The target was a phage ABA sandwich domain-containing protein from Rhizobium leguminosarum.

Target sequence: MTLSELIEALENATRPDREIDAQIWLLLTEGATRSTSHIVSATNAWPHFDIDETRDSSGRLITVPAYTASVDAAMDLAVAKVDDGATDIEVAYRSVDGNPHGRAEICGPTVFGMAKSKTPAMALVLATLKAIQAKLADAALRDQGTAPQEPRP

Starting binder: MSSSYASAIIFKPLAREAFVRNLLAVVRADTGIDSLAEQKRLALLPGNEERYFRLLAADFKRHHPGLSKARVEEIVRNGHLAALEEIRAQ

Backbone model:
């Protein structure tokens, strides 16, 4: 899944999603793999079922962080991926007419991302992915010999 | 659909229900206790976690003879964690 596809999936999500968490980890972790295995029971005591597994470059099974469900996990991700030593990261819970929302903003000299979502954790993840996308776009322009202006609202 | 946050494996609801059901069946077989509430309480005791993991893995292996012992333990360790999380949420 591409970064753009993952951003779109998260924008469309209405609740925390372990599949989105896995795709974030796969995108941002070198050598990571994801697979689905079909488990067949010899008897009726167990159903046949599928399992989804994420493994690191060593083949070890990984408990993917709960990025979309945990503000702590989402903040760890944002700090690891977009903090450049001068970055402000804000996350907020809002409730308007009984409709809870999350909002997040990441702002620094080299980074910017902003998002709203159903929960604060989802908003922070989404803002983080958008900030990464913006950094990659700026890096591509520099490789063409043009230094883009840092985005300002 | 609620997913396990301790499990490294993602189980669909049908599989999660099966892990809960068979964990409690293992507790019942081990203790002779018919009360579902008491079976759940015993399953959640930290001192019982390793015991019931091993009994559940033995049951899973018996019903999946084509899987290696190591593979069974990998699946069941995570399915056991998912089942415990499901029981706590009830």
């Amino acid at each position: 899944m591409t970064l753009s596809e993952l951003i779109e999936a998260l924008e469309n999500a209405t609740r925390p999603d372990r599949e989105i968490d896995a795709q974030i980890w796969l995108l941002l972790t070198e050598g990571a793999t994801r697979s689905t295995s079909h488990i067949v029971s010899a008897t009726n005591a167990w159903p046949h079922f599928d399992i989804d597994e994420t493994r690191d470059s060593s083949g070890r099974l990984i408990t993917v962080p709960a990025y979309t469900a945990s503000v702590d996990a989402a903040m760890d991700l944002a700090v690891a991926k977009v903090d450049d030593g001068a970055t402000d990261i804000e996350v907020a819970y809002r409730s308007v007419d009984g409709n809870p929302h999350g909002r997040a903003e990441i702002c620094g000299p080299t980074v910017f991302g902003m998002a709203k979502s159903k929960t604060p954790a989802m908003a922070l993840v989404l803002a983080t992915l958008k900030a990464i996308q913006a950094k990659l776009a700026d890096a591509a322009l520099r490789d063409q010999g043009t230094a883009p202006q840092e985005p300002r609202p | 659909m609620s997913s396990s946050y301790a499990s490294a494996i993602i189980f669909k609801p049908l599989a999660r229900e099966a892990f809960v059901r068979n964990l409690l069946a293992v507790v019942r077989a081990d203790t002779g206790i018919d009360s579902l509430a008491e079976q759940k309480r015993l399953a959640l005791l930290p001192g019982n976690e390793e015991r019931y993991f091993r009994l559940l893995a033995a049951d899973f292996k018996r019903h999946h003879p084509g899987l290696s012992k190591a593979r069974v333990e990998e699946i069941v360790r995570n399915g056991h964690l998912a089942a415990l999380e499901e029981i706590r949420a009830q």

All structures and binding outcomes described here were computed, not measured.

The first variant was I10T/E74K. Binder loop residue I10 lay against target R18 and formed a backbone hydrogen bond with D52, while binder E74, in helix 4, made a salt bridge to target R55 and touched L61. Predicted binding was greatly reduced. The threonine kept the backbone bond and hydrogen-bonded to target R34, but the lysine lost the salt bridge. Reversing the charge beside an arginine may have contributed.

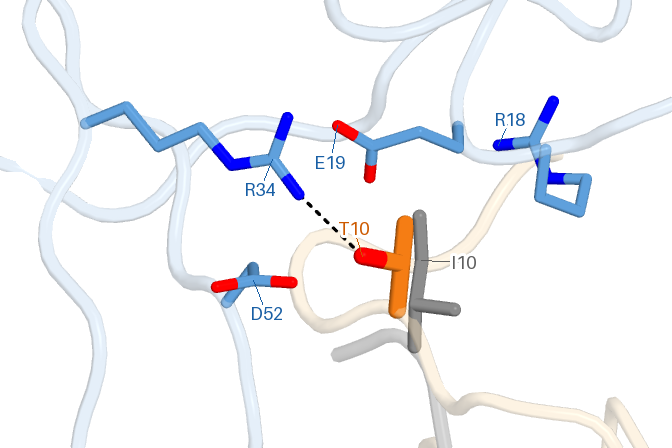
I10T with target R18, E19, R34 and D52, showing the old side chain in gray, the new in orange and the target in blue. Each close-up shows one of several predicted models, with close polar atoms joined by dashes; the text counts only contacts that most of the models share.

Y5L/F11Y changed two binder loop residues: Y5 contacted target R18, A66 and A69, and F11 rested on target F49 and I51. The pair was predicted to be harmful. The leucine only grazed target T63, while the new tyrosine kept both partners. Its hydroxyl may have suited that nonpolar patch poorly, although neither mutation was tested alone.

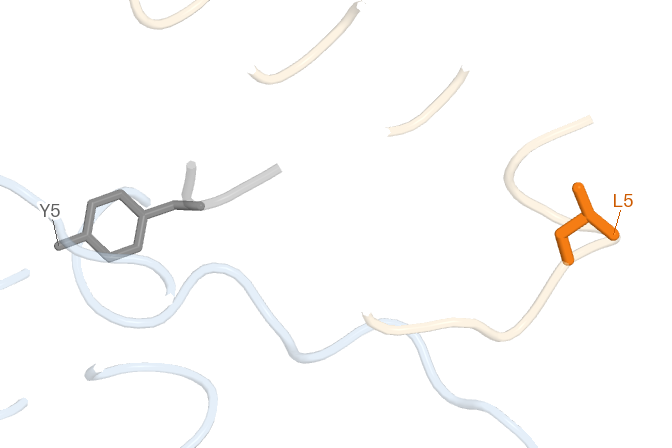
Y5L, with the old binder laid onto the new pose and no target residue close enough to draw.

In H63Y/I75F, the helix 3 histidine had hydrogen-bonded to target A42 and T43 and touched A45 and W46; the helix 4 isoleucine had contacted target I39 and I51. Predicted binding fell sharply. The binder could not be placed reliably, perhaps because one or both larger side chains did not fit.

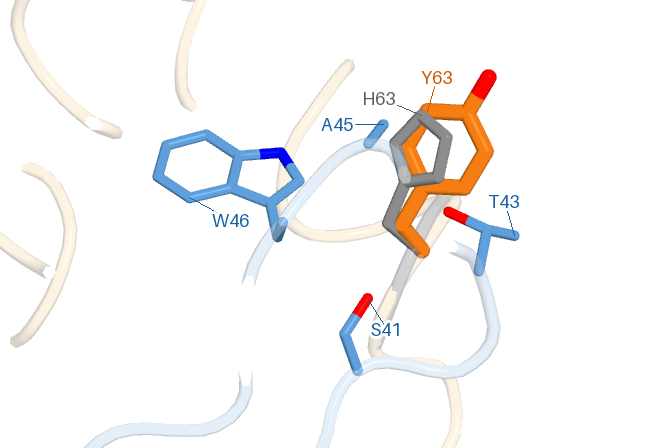
H63Y laid onto the earlier design's pose, with target S41, T43, A45 and W46.

S7G/N22D replaced a loop serine that skimmed target R18 and T63, and a helix 1 asparagine that touched target W46 and hydrogen-bonded to the A45 backbone. Predicted binding was reduced. The aspartate lost that bond, and binder L56 and D59 lost contact with target W46. A charge beside this tryptophan may have been unfavorable.

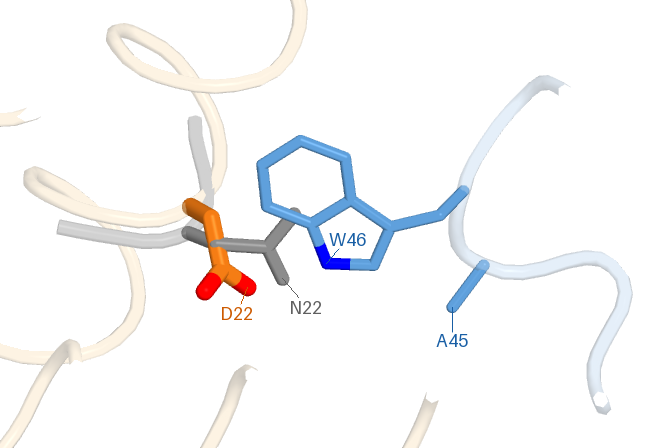
N22D with target A45 and W46.

F11N/L67V altered the binder ring resting on target F49 and I51, and a loop leucine that scarcely reached target I39. The variant was predicted to be very harmful. The valine remained peripheral, while the asparagine held no stable contact. Losing aromatic packing was the likelier cause.

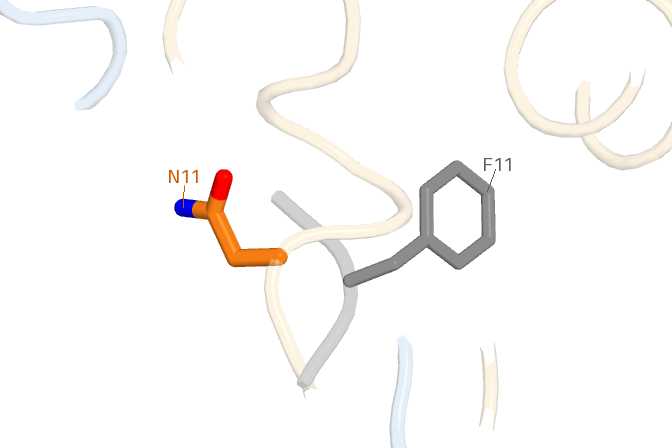
F11N, with the old binder laid onto the new pose and no target residue within drawing range.

A8G/H63N changed a loop alanine lying against target L61 and T63, and the histidine beside target T43 and W46. This reduced predicted binding. The glycine traded packing for backbone hydrogen bonds to target T54 and I62; the asparagine kept its hydrogen bonds but lost target A45. The new bonds apparently did not repay the lost packing.

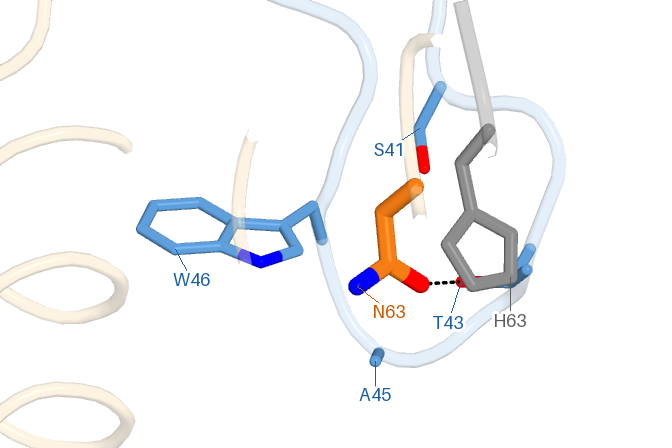
H63N with target S41, T43, A45 and W46.

E74T/N78M lay in helix 4, where the glutamate paired with target R55 and the asparagine brushed target L61. The mutations were predicted to be harmful. Neither new side chain engaged the target consistently, again suggesting that the salt bridge mattered.

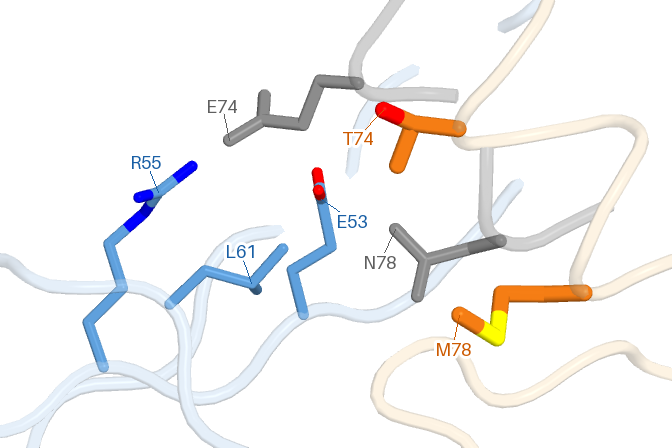
E74T/N78M with target E53, R55 and L61.

K12P/F60L replaced a loop lysine at the fringe of target D50 and D52, and a helix 3 phenylalanine touching target W46 and F49. A large reduction in predicted binding followed. The leucine retained only W46. It may have been too small to span both rings, though proline could also have strained the loop.

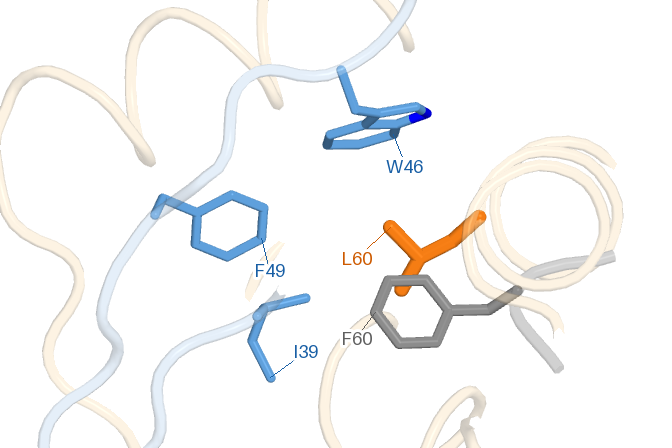
F60L with target I39, W46 and F49.

S3P/I10D changed two loop residues that both leaned on target R18. Predicted binding improved, and this variant replaced the starting binder as the working design. The aspartate kept the backbone bond to target D52 and formed salt bridges with target R18 and R34. The proline made no lasting contact, and binder Y5 lost its packing. Charge complementarity probably explained the gain, although a contribution from proline could not be excluded.

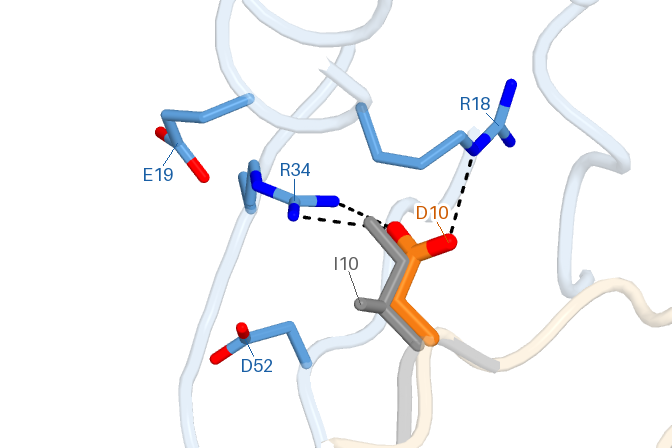
I10D with target R18, E19, R34 and D52.

On this background, F11I/F60M replaced two binder rings that shared target F49, the first also touching I51 and the second W46. Predicted binding was strongly reduced. The methionine kept both partners, but the isoleucine only grazed I51, suggesting that position 11 needed shape and reach as well as hydrophobicity.

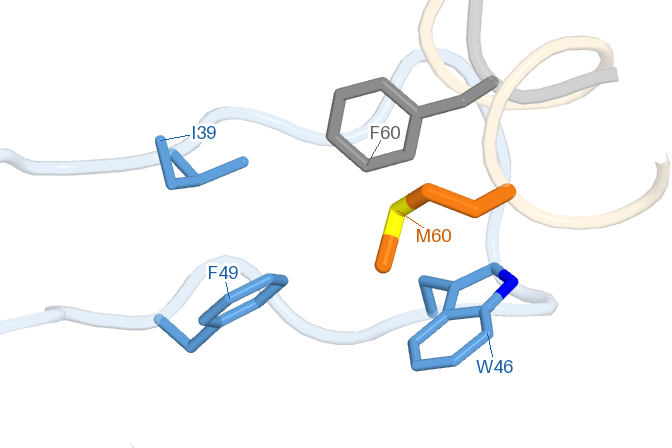
F60M with target I39, W46 and F49.

D59G/E74Y exchanged a helix 3 aspartate, hydrogen-bonded to target W46, and the glutamate paired with target R55. The combination was predicted to be very harmful. Both interactions vanished, and the tyrosine settled against target E53 and L61, while binder A8 and I9 lost L61. The ring may have crowded that loop, and glycine may have weakened the helix.

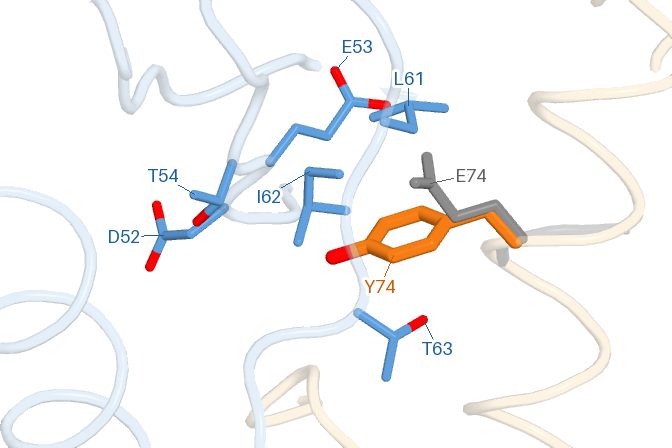
E74Y, with the old binder laid onto the new pose, near target E53, T54, L61 and I62.

F11H/F60I returned to the two phenylalanines covering target W46, F49 and I51. Predicted binding dropped steeply. No dependable model of the complex emerged, so contacts could not explain the result, though it fitted a need for these nonpolar rings.

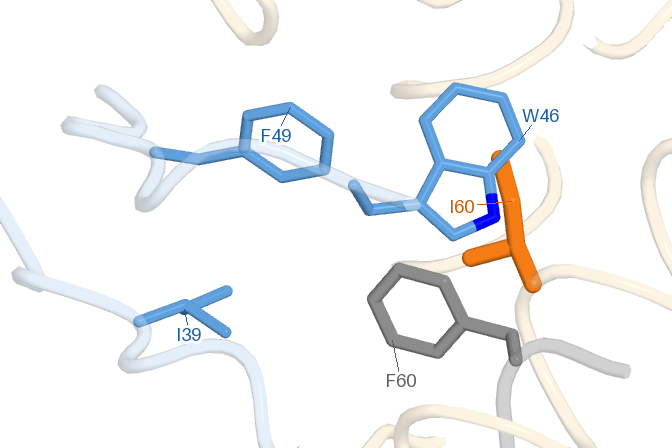
F60I with target I39, W46 and F49.

In N22V/E74Y, the asparagine had contacted target A45 and W46, and the glutamate target R55 and L61. Predicted binding was much reduced. The valine kept only W46, and the tyrosine again met target E53 and L61 as binder A8 and I9 lost L61. The repeated pattern cast suspicion on E74Y without isolating it.

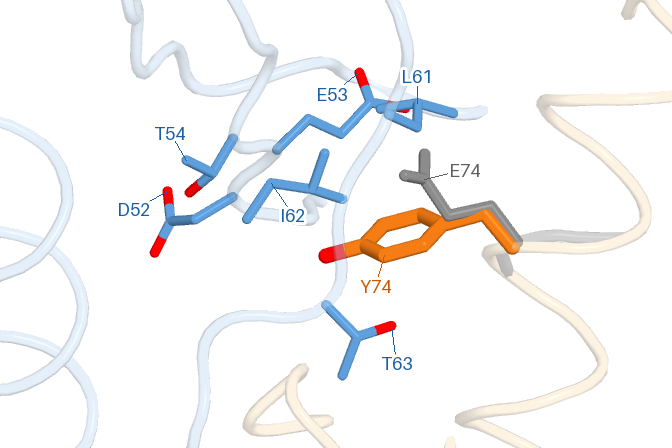
E74Y beside target E53, L61 and T63, with the old binder laid onto the new pose.

I9V/F19Y changed a loop isoleucine touching target I51, E53 and L61, and a helix 1 phenylalanine against target W46 and F49. These mutations were predicted to be highly harmful. The valine no longer reached L61, the tyrosine kept both partners, and binder I75 lost target I39. Looser packing, a buried hydroxyl or both could have been responsible.

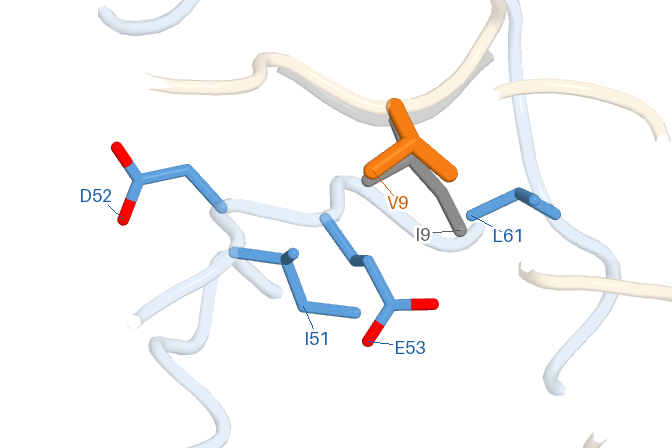
I9V with target I51, D52, E53 and L61.

L67A/R71L replaced the leucine at the edge of target I39, and a helix 4 arginine that hydrogen-bonded to target S37 and formed a salt bridge with E53. Predicted binding was severely reduced. The binder's placement became uncertain, possibly because leucine could supply neither polar interaction.

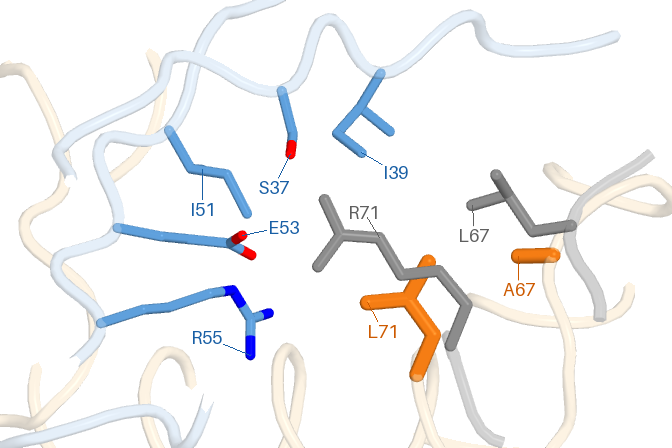
L67A/R71L with target S37, I39, I51, E53 and R55.

A8G/I9M altered neighboring loop residues that both contacted target L61. The variant was predicted to be harmful. The methionine kept the isoleucine's partners, while glycine again exchanged packing for backbone bonds to target T54 and I62. Added loop flexibility may have offset those bonds.

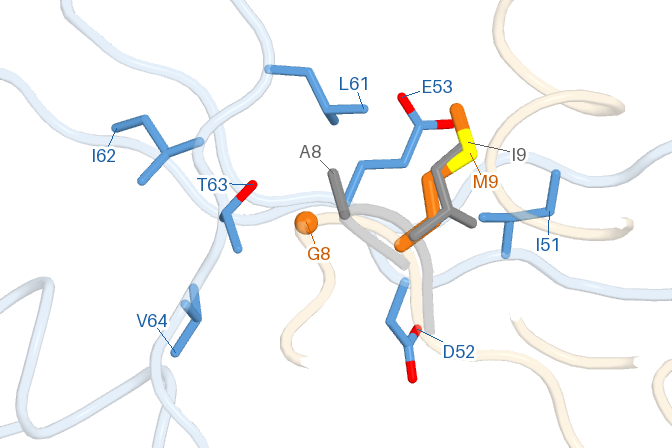
A8G/I9M with target I51, E53, L61, I62 and T63.

A8K/H64Y changed the alanine on target L61 and T63, and a loop histidine on target S41 and W46. Predicted binding was greatly reduced. Yet the lysine added target I62, and the tyrosine added target I39, V40, F49 and a hydrogen bond to the P47 backbone. The extra bulk probably disturbed other contacts: binder F19 lost target F49, and binder E74 lost its salt bridge.

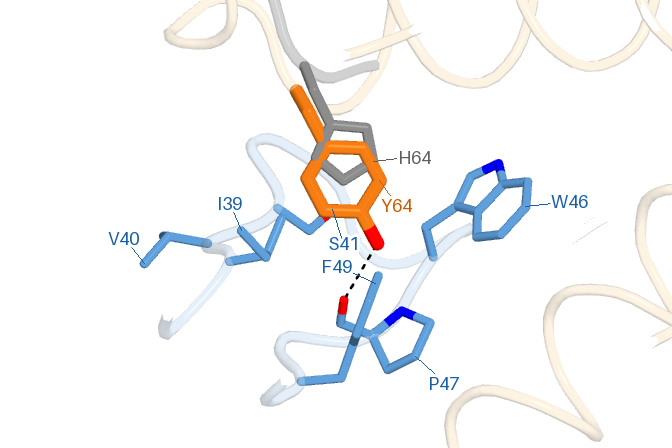
H64Y with target I39, V40, S41, W46, P47 and F49.

A6L/N22M replaced a loop alanine that hardly reached target T63, and the asparagine beside target A45 and W46. The pair was predicted to be helpful and joined the working design. The leucine lay against target T63 and A66; the methionine kept W46 but gave up the hydrogen bond to A45. Added nonpolar contact at either site may have supplied the gain.

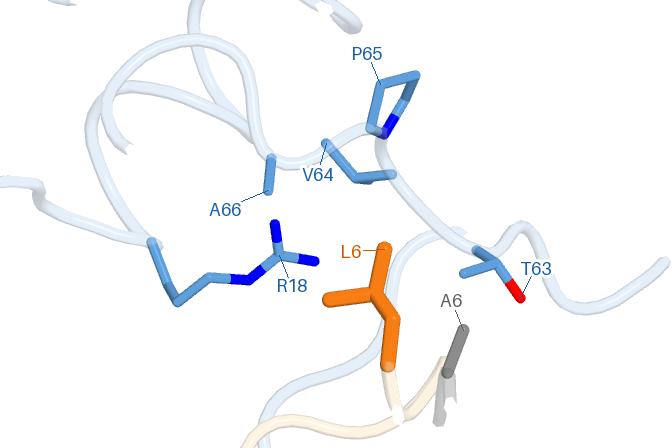
A6L with target R18, T63, V64, P65 and A66.

The best design overall carried S3P/A6L/I10D/N22M. Its predicted binding was greatly improved over the start, and its interface was modelled with confidence.

Final binder: MSPSYLSAIDFKPLAREAFVRMLLAVVRADTGIDSLAEQKRLALLPGNEERYFRLLAADFKRHHPGLSKARVEEIVRNGHLAALEEIRAQ

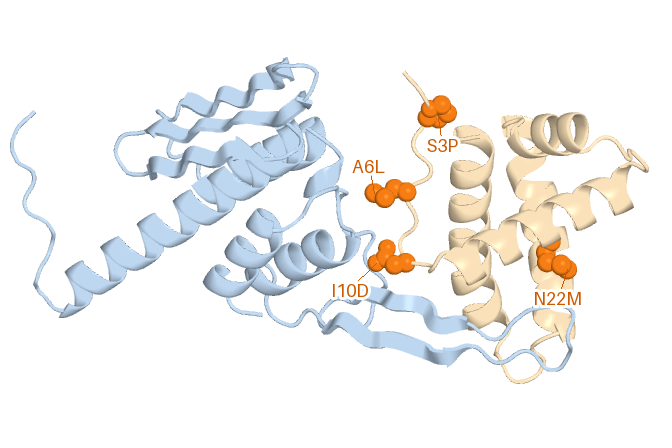
The final complex, with the target pale blue, the binder pale orange and the S3P/A6L/I10D/N22M side chains as orange spheres.

Because mutations came in pairs, preferences at single positions remained inferences. The predictions favored a nonpolar core over target W46, F49 and I51, built from binder F11, F19 and F60 and flanked by I9 and I75. They favored keeping binder H63 and H64 against the target loop from S41 to W46, and a small alanine at position 8. Larger nonpolar side chains suited binder positions 6 and 22.

Around that core, the predictions favored matched polar partners: binder D10 with target R18 and R34, binder R71 with target S37 and E53, binder E74 with target R55, and binder D59 with target W46. They disfavored smaller or more polar replacements for the core rings, glycine at position 8, broken salt bridges, and tyrosine at positions 63, 64 or 74, even where the larger ring made new contacts.